The site on archaeal twitching motility protein PilT poses a problem of mixed charge. An antibody Fv must accommodate acidic and basic helical patches, along with a strand and turn where opposite charges sit side by side near exposed backbone and hydrophobic groups. All structures and outcomes here come from computation, with no affinity measured.

Target: MSSKEPTKAPLPRGVIIDANVLFIPFQFGVNLTESLRELLGEGVEIIVPSSVIDELERLPGEDWRKRAALKLARRFRIVRTEGKGDRAILELAKRLKLPVVTQDKELKKRLKAEGIKVITLRERSYFVFI

Starting Fv: VH: QVQLKQSDAELVKPGASVKISCKASGYISSGPHMHWVKQKPEQGLDWIGYINTNNGNTKYNEKFKDKVTLTADKSSSTASMHLNSLTSEDSAVYFCKRVNPHHSYWGQGTTLTVSS VL: DILMTQSHKFMSTSVGDRVSITCKASQDIDDYFAWYQQKPGRSPKVLIYSATNRHTGVPDRFTGSGSGTDFTLTISNVQSEDLTDYFCQQDYSETLTFGVGTKLELK

Here is the predicted structure of the unmutated complex.
């Protein structure tokens, strides 16, 4: 065994996304996987809370955007959550100790209050930590 | 290090058209948009629009949609801005800009002077 | 379009002072806001993104504050190289807009 390198600055192993993030590729032509890996490193896994799947399924209408978002979400790792909405995302982020991608003003505040790192889309083009 | 190199300054007559180019070199970001910005002398900045350099899709500021056409050529890593029907109001410095999560890159600017 | 208003086109200060430059948005833009610095003959340089986050390499004397409609860039211990132009920008809407700028001058 020849592990002789000091630890590098740790990159998160995963990132949690909220429901609205799944629409970004269709709105702005931004590839989620590529763009999040550019920020977080190639090893990052995108995680969809099961509550996000439930939220998408409850959206009214059957337009192509809803179906495309669900199809995209199922390509990622889905992790079971209890509860709904912001609470489910917050609980999962605390349990897994992972950052969250969201555009939602109130969720950003709640995540930051709990010491959870937040990622958001800027200039409709790229993700940054905030 | 990424560099954005813009084409040289232009002096043109009213009514003409011009193309301003912006060539990216170095690391190619996954952030897909090349933005364009206009700055008149000693004034603020006007956002013109962007082009997605991967698929060619564009978004224009409404005030420029009839003046400007954005294009991109993947093979040469070059984005271009075409301005038509030039008037003195088009005299400005024009910047291309590209951003990724680690850096914000701007071209050096291209000065356009429209004069009779 | 979202109008970004910088109420002072010029501000005078002295080296070592604290100065605050303000920008007001015509509607609530949350934290979709940035401050830029531009030196004569140079391209703009981002100082603050997401209203309060200092970009990599920007000195600690630059501080962004505010959210919603009212935003402030504070420069503590002004240095001679800080005597230049500052622009605000929003990225809340699909059409990005900038303030007209504030020139910081030697008193």
């Amino acid at each position: 065994m020849s592990s002789k390198e000091p630890t590098k600055a740790p990159l998160p192993r995963g990132v949690i996304i909220d429901a609205n993030v799944l629409f970004i590729p269709f709105q702005f032509g931004v590839n989620l996987t590529e763009s999040l890996r550019e920020l977080l490193g190639e090893g990052v896994e995108i995680i969809v809370p099961s509550s996000v799947i439930d939220e998408l399924e409850r959206l009214p209408g059957e337009d192509w955007r809803k179906r495309a978002a669900l199809k995209l979400a199922r390509r990622f790792r889905i992790v079971r959550t209890e509860g709904k909405g912001d609470r489910a995302i917050l609980e999962l982020a605390k349990r897994l100790k992972l950052p969250v991608v969201t555009q939602d003003k109130e969720l950003k505040k709640r995540l930051k209050a709990e010491g959870i790192k937040v990622i958001t889309l800027r200039e409709r083009s790229y993700f940054v930590f905030i | 290090q990424v560099q954005l190199k813009q084409s040289d300054a232009e002096l043109v007559k009213p009514g003409a058209s011009v193309k301003i180019s912006c060539k990216a070199s170095g690391y190619i970001s996954s952030g897909p948009h090349m933005h364009w910005v206009k700055q008149k002398p000693e004034q603020g900045l006007d956002w013109i629009g962007y082009i997605n350099t991967n698929n060619g899709n564009t978004k224009y500021n409404e005030k420029f949609k009839d003046k400007v056409t954005l294009t991109a050529d993947k093979s040469s890593s070059t984005a271009s801005m075409h301005l038509n029907s030039l008037t003195s109001e088009d005299s400005a410095v024009y910047f291309c800009k590209r951003v990724n999560p680690h850096h914000s890159y701007w071209g050096q600017g291209t000065t356009l002077t429209v004069s009779s | 379009d979202i109008l970004m208003t910088q109420s002072h086109k010029f501000m005078s200060t002295s080296v070592g002072d604290r100065v605050s430059i303000t920008c007001k948005a015509s509607q609530d833009i949350d934290d979709y806001f940035a401050w830029y610095q531009q030196k004569p003959g140079r391209s703009p340089k981002v100082l603050i993104y997401s209203a309060t986050n200092r970009h990599t390499g920007v000195p600690d004397r630059f501080t962004g504050s505010g959210s919603g409609t009212d935003f402030t860039l504070t420069i503590s211990n002004v240095q001679s190289e800080d005597l230049t132009d500052y622009f605000c920008q929003q990225d809340y809407s699909e059409t990005l807009t900038f303030g007209v700028g504030t020139k910081l001058e030697l008193k």

Numbering is sequential along each chain. Antibody residues are marked HC (heavy chain) or LC (light chain), and unmarked residues belong to PilT. Each step modifies the template, the best design so far.

The first replacement is LC E94Q, in CDR-L3, where the glutamate rests against Arg124. Computed binding is essentially unchanged, and the template stays. Glutamine lies against the same arginine, suggesting that this contact does not need a charge.

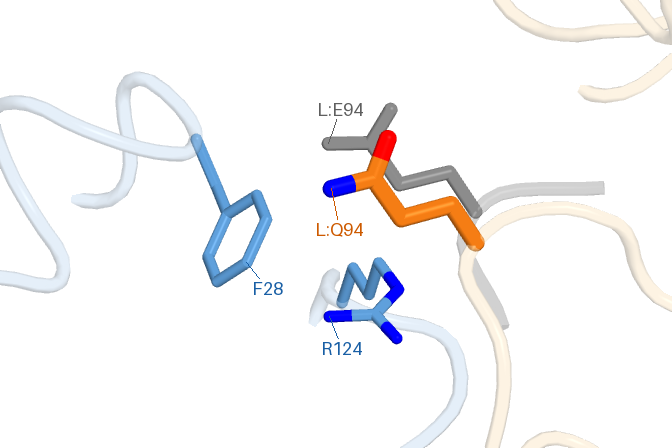
LC E94Q near Phe28 and Arg124, with the old side chain gray, the new one orange and target residues blue. The close-ups each come from a single predicted structure, whose polar contacts are dashed; the discussion ignores those that don't recur across predictions.

LC L96M changes a CDR-L3 leucine that only grazes Glu123. Predicted binding is stronger, and this design becomes the template. Methionine settles against Glu123, probably because its longer, flexible side chain reaches a surface that branched leucine cannot.

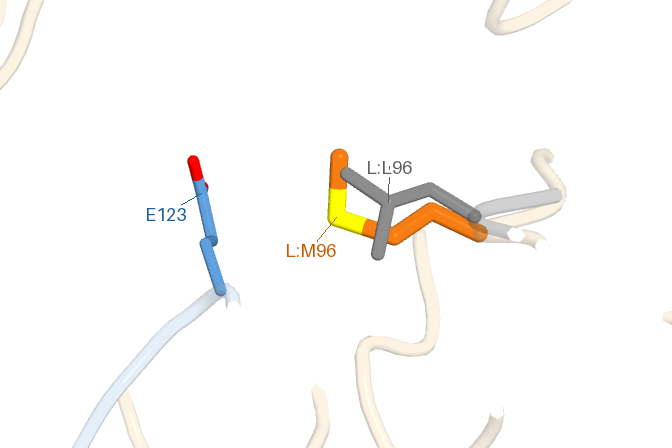
LC L96M beside Glu123.

Next comes HC H33N + LC D91K. HC His33, in CDR-H1, contacts Phe28 and Ser125, hydrogen-bonding to the serine and to the backbones of Phe28 and Arg124. LC Asp91, in CDR-L3, forms a salt bridge with Arg122 and lies against Glu123, bonding to its backbone. Computed binding goes down sharply, and the pair is dropped. No reliable pose emerges. Either lost network could be responsible.

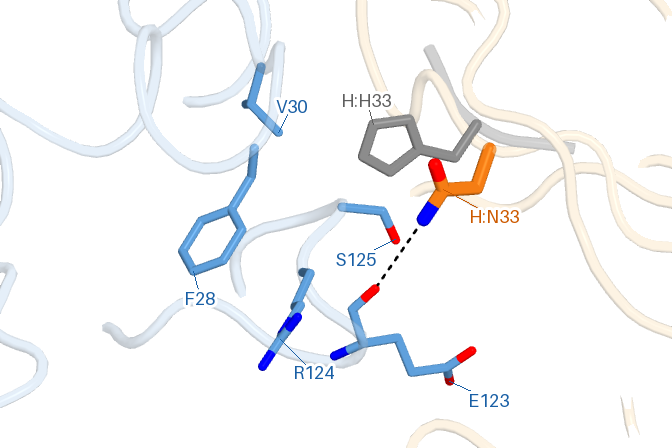
HC H33N with Phe28, Val30, Glu123, Arg124 and Ser125.

LC D91R alone reverses the charge of that same partner of Arg122 and Glu123. It is predicted to destabilize the complex severely and is discarded. The model cannot place the antibody with confidence. Losing the carboxylate is the likely cause, perhaps compounded by repulsion from Arg122.

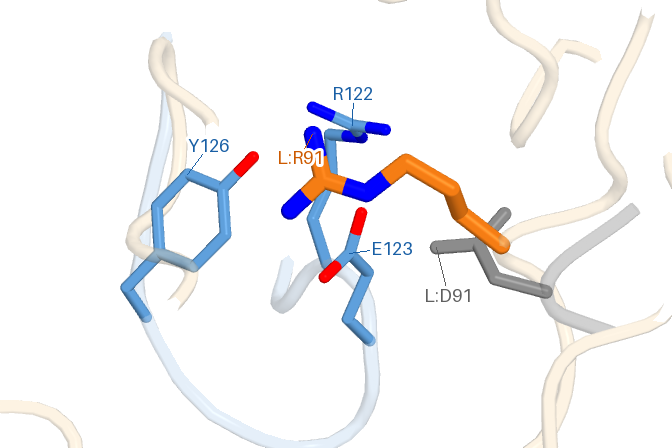
LC D91R laid onto the template's pose, with Arg122, Glu123 and Tyr126.

HC S29R enlarges a CDR-H1 serine that, in the template, just brushes Glu38. Predicted binding holds level, so the serine stays. Arginine forms salt bridges with Glu34 and Glu42 and lies along Arg37 and Glu38. The nearby positive charge of Arg37 may cancel the benefit.

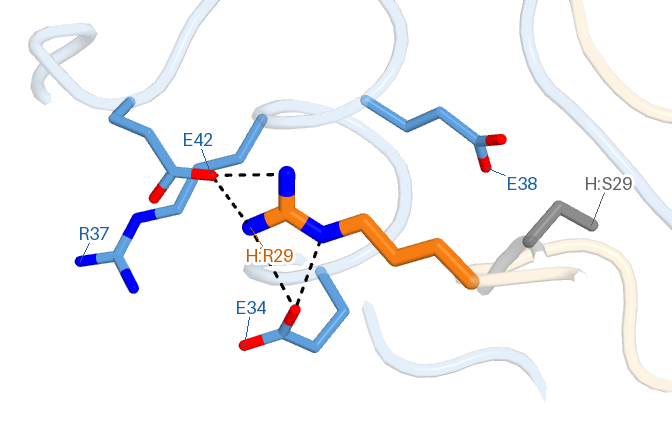
HC S29R among Glu34, Arg37, Glu38 and Glu42.

The next step is HC G31S + P101A. HC Gly31, in CDR-H1, hydrogen-bonds to Glu38 through its backbone, while HC Pro101, in CDR-H3, sits against Glu38, Leu39 and Tyr126. The pair is predicted to improve binding, and both enter the template. Serine bonds to the Ser125 backbone, and alanine only skims Leu39 and Tyr126 through Val128. The new bond or a less constrained CDR-H3 might help, but their contributions cannot be separated.

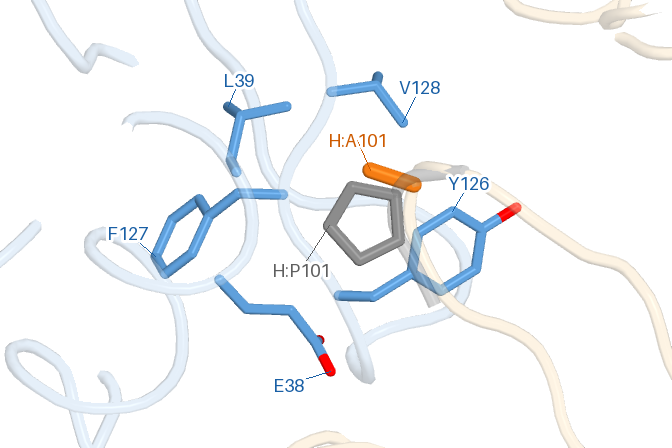
HC P101A near Glu38, Leu39, Tyr126, Phe127 and Val128.

HC S30G + Y50K alters two loops. HC Ser30 in CDR-H1 contacts Glu34 and holds Glu38 through side-chain and backbone hydrogen bonds, whereas HC Tyr50 in CDR-H2 lightly touches Phe28. Predicted binding is much weaker, and neither is kept. With no dependable pose, the cause could be the missing hydroxyl, a looser loop or the exchange of a ring for a charge.

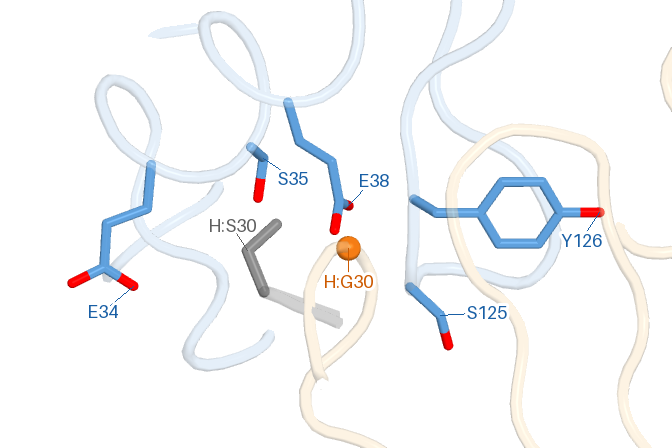
HC S30G laid onto the template's pose, with Glu34, Ser35, Glu38, Ser125 and Tyr126.

HC H33W puts a larger ring in place of the histidine linking Phe28, Arg124 and Ser125. This is computed to be strongly unfavorable, so histidine remains. Tryptophan lies against Gly29 and Ser125 without the former hydrogen bonds. HC Pro32, HC His35 and HC Asn52 also lose their holds on Val30, Ser125 and Gly29, although HC Ser29 gains a bond to Glu38. The site appears to need histidine's particular size and bonding geometry.

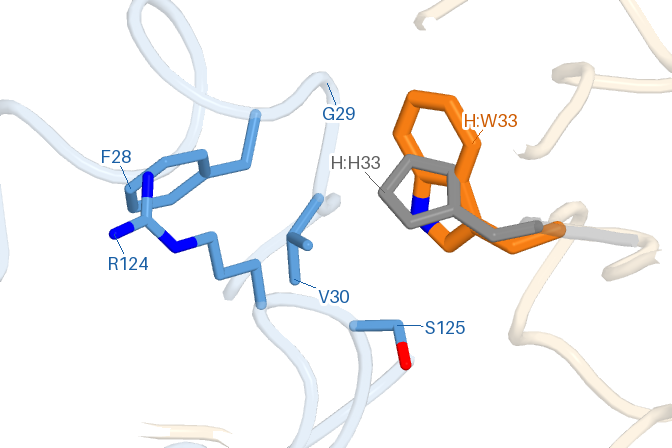
HC H33W with Phe28, Gly29, Val30, Arg124 and Ser125.

HC Y50M + LC Y49L removes the tyrosine near Phe28 and a framework tyrosine resting on Val128. Computed binding goes down, and the template stands. Methionine makes only glancing contact with Glu123 through Ser125, as does leucine with Tyr126. LC Ser50 gains a hydrogen bond to Arg122, while LC Tyr36 loses one to Glu123. Either ring may have been helping to seat the antibody.

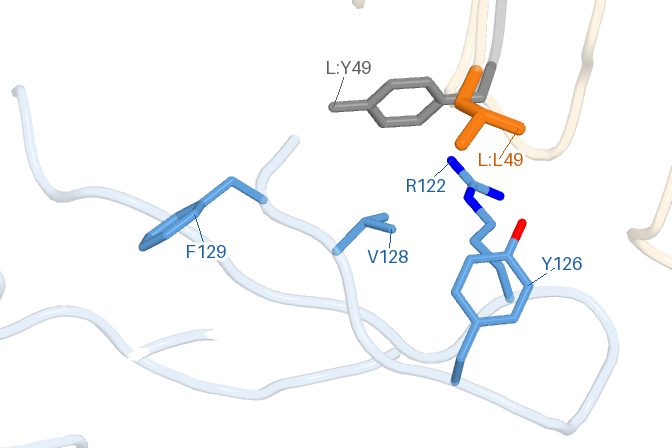
LC Y49L near Arg122, Tyr126, Val128 and Phe129.

HC Y50T changes just the tyrosine that skirts Phe28. The replacement is predicted to impair binding and is set aside. Threonine finds no lasting target contact. Although LC Tyr32 gains a bond to Lys108, HC Pro32 leaves Val30, and HC His33 loses Phe28 packing and its Arg124 backbone bond. The tyrosine therefore seems to brace neighboring CDR-H1.

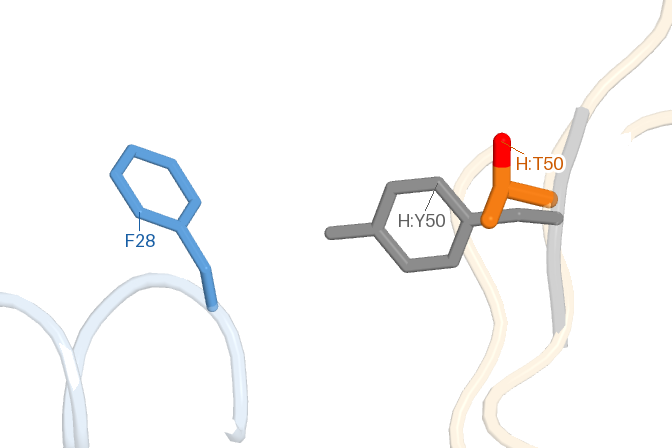
HC Y50T near Phe28.

HC S30T + N100H changes the serine at Glu34 and Glu38, along with a CDR-H3 asparagine that lies against Glu38. Predicted binding is weaker, so the pair is not retained. Threonine keeps the Glu34 contact and side-chain bond to Glu38 but lacks the backbone bond, and histidine hardly reaches Glu38. A looser hold on this glutamate may explain the result.

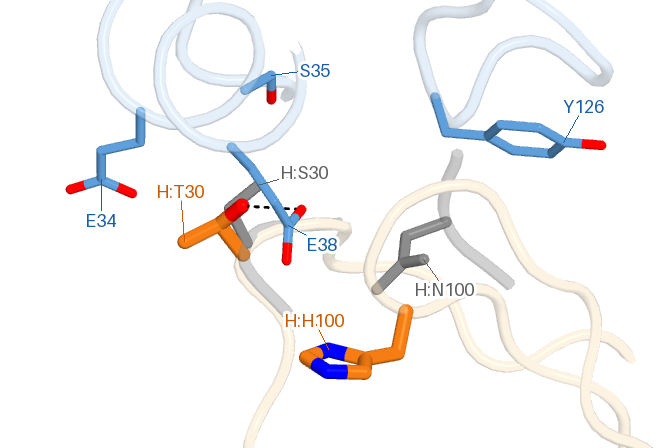
HC S30T + N100H with Glu34, Ser35, Glu38 and Tyr126.

In HC S31P + LC E94D, the outgoing serine bonds to the Ser125 backbone and the glutamate leans on Arg124. Computed binding scarcely moves, leaving the template in place. Proline nestles against Ser125 and Tyr126, and aspartate forms a salt bridge with Arg124. HC Ser30 trades its backbone bond to Glu38 for a bond to Ser35, while HC Pro32 loses Val30 and LC Ser93 loses Arg124. Gains and losses plausibly balance.

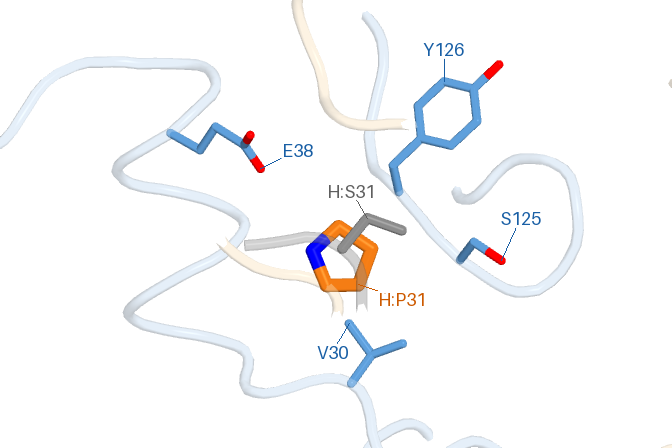
HC S31P with Val30, Glu38, Ser125 and Tyr126.

LC D91P puts proline where aspartate engages Arg122 and Glu123. Predicted binding is far weaker, and aspartate is retained. The pose is again unresolved. Proline may distort the loop, but since it adds no positive charge, the missing carboxylate is the simplest explanation shared with lysine and arginine.

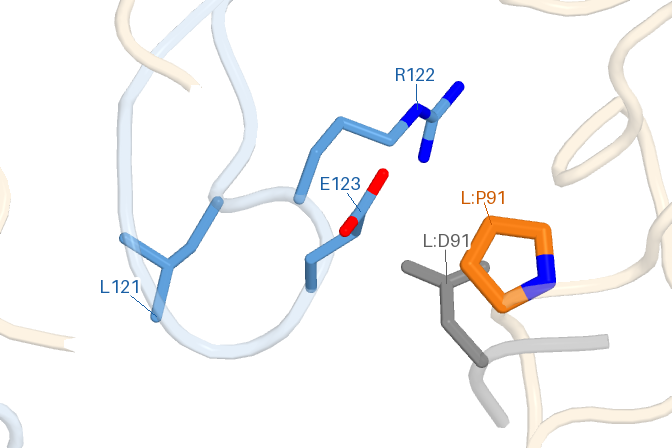
LC D91P beside Leu121, Arg122 and Glu123.

HC S30R + P32V replaces the serine holding Glu38 and the proline against Val30. The pair is computed to be about neutral and is not carried forward. Arginine bridges to Glu34 and Glu42 and lies along Glu38, while valine only grazes Gly29. LC Gln89 gains a bond to Arg122, but HC Ser31 releases Ser125 and LC Glu94 leaves Arg124. The salt bridges may merely repay these losses.

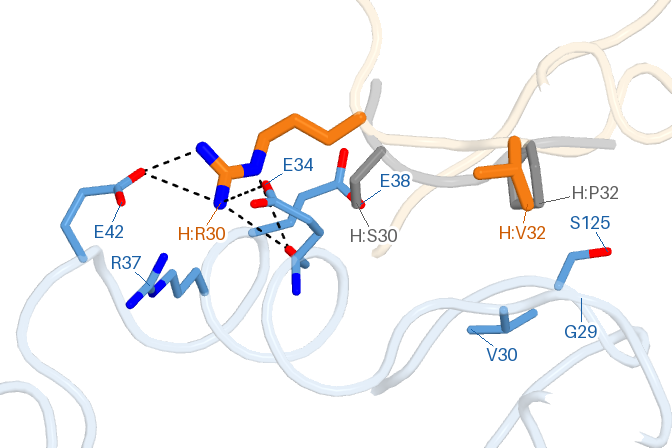
HC S30R + P32V with Gly29, Val30, Glu34, Arg37, Glu38 and Glu42.

HC S30T alone adds a methyl group to the serine at Glu34 and Glu38. Predicted binding is about the same, and the template is unchanged. Threonine preserves the packing and hydrogen bonds. The earlier decline with HC S30T + N100H thus probably comes from the histidine or from the combination.

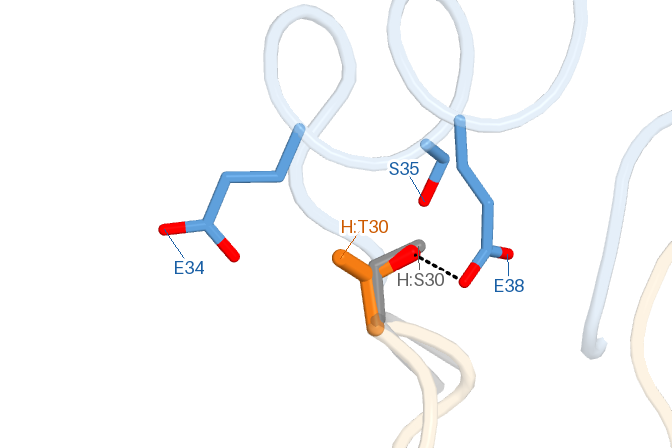
HC S30T beside Glu34, Ser35 and Glu38.

The best design overall carries HC G31S + P101A and LC L96M. Its interface is modelled with confidence, and its predicted binding is much stronger than that of the starting Fv.

Final Fv: VH: QVQLKQSDAELVKPGASVKISCKASGYISSSPHMHWVKQKPEQGLDWIGYINTNNGNTKYNEKFKDKVTLTADKSSSTASMHLNSLTSEDSAVYFCKRVNAHHSYWGQGTTLTVSS VL: DILMTQSHKFMSTSVGDRVSITCKASQDIDDYFAWYQQKPGRSPKVLIYSATNRHTGVPDRFTGSGSGTDFTLTISNVQSEDLTDYFCQQDYSETMTFGVGTKLELK

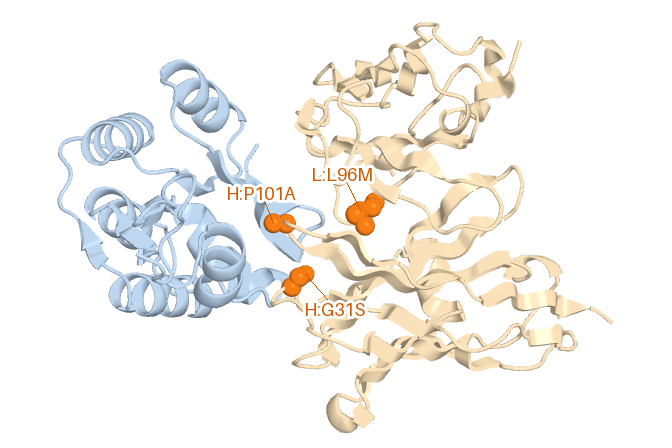
The final complex, with PilT pale blue, the Fv pale orange and side chains that differ from the start as orange spheres.

The predictions favor a binder anchored on Arg122 through Ser125, with a carboxylate at LC 91, a compact hydrogen-bonding histidine at HC 33 and methionine at LC 96 against Glu123. Tyrosine at HC 50 appears to support this arrangement despite little direct contact. At Glu38, they favor serine or threonine at HC 30 and asparagine at HC 100, with HC Ser31 and HC Ala101 preferred as a pair over the starting residues. LC Asp28, LC Asp30 and LC Asp31 complement Lys105 and Lys108 in the model, though these steps leave them untested.

The changes to avoid are basic residues or proline at LC 91, extra bulk at HC 33 and loss of the HC 50 ring. Designs that add salt bridges from HC 29, HC 30 or LC 94 show no net computed gain.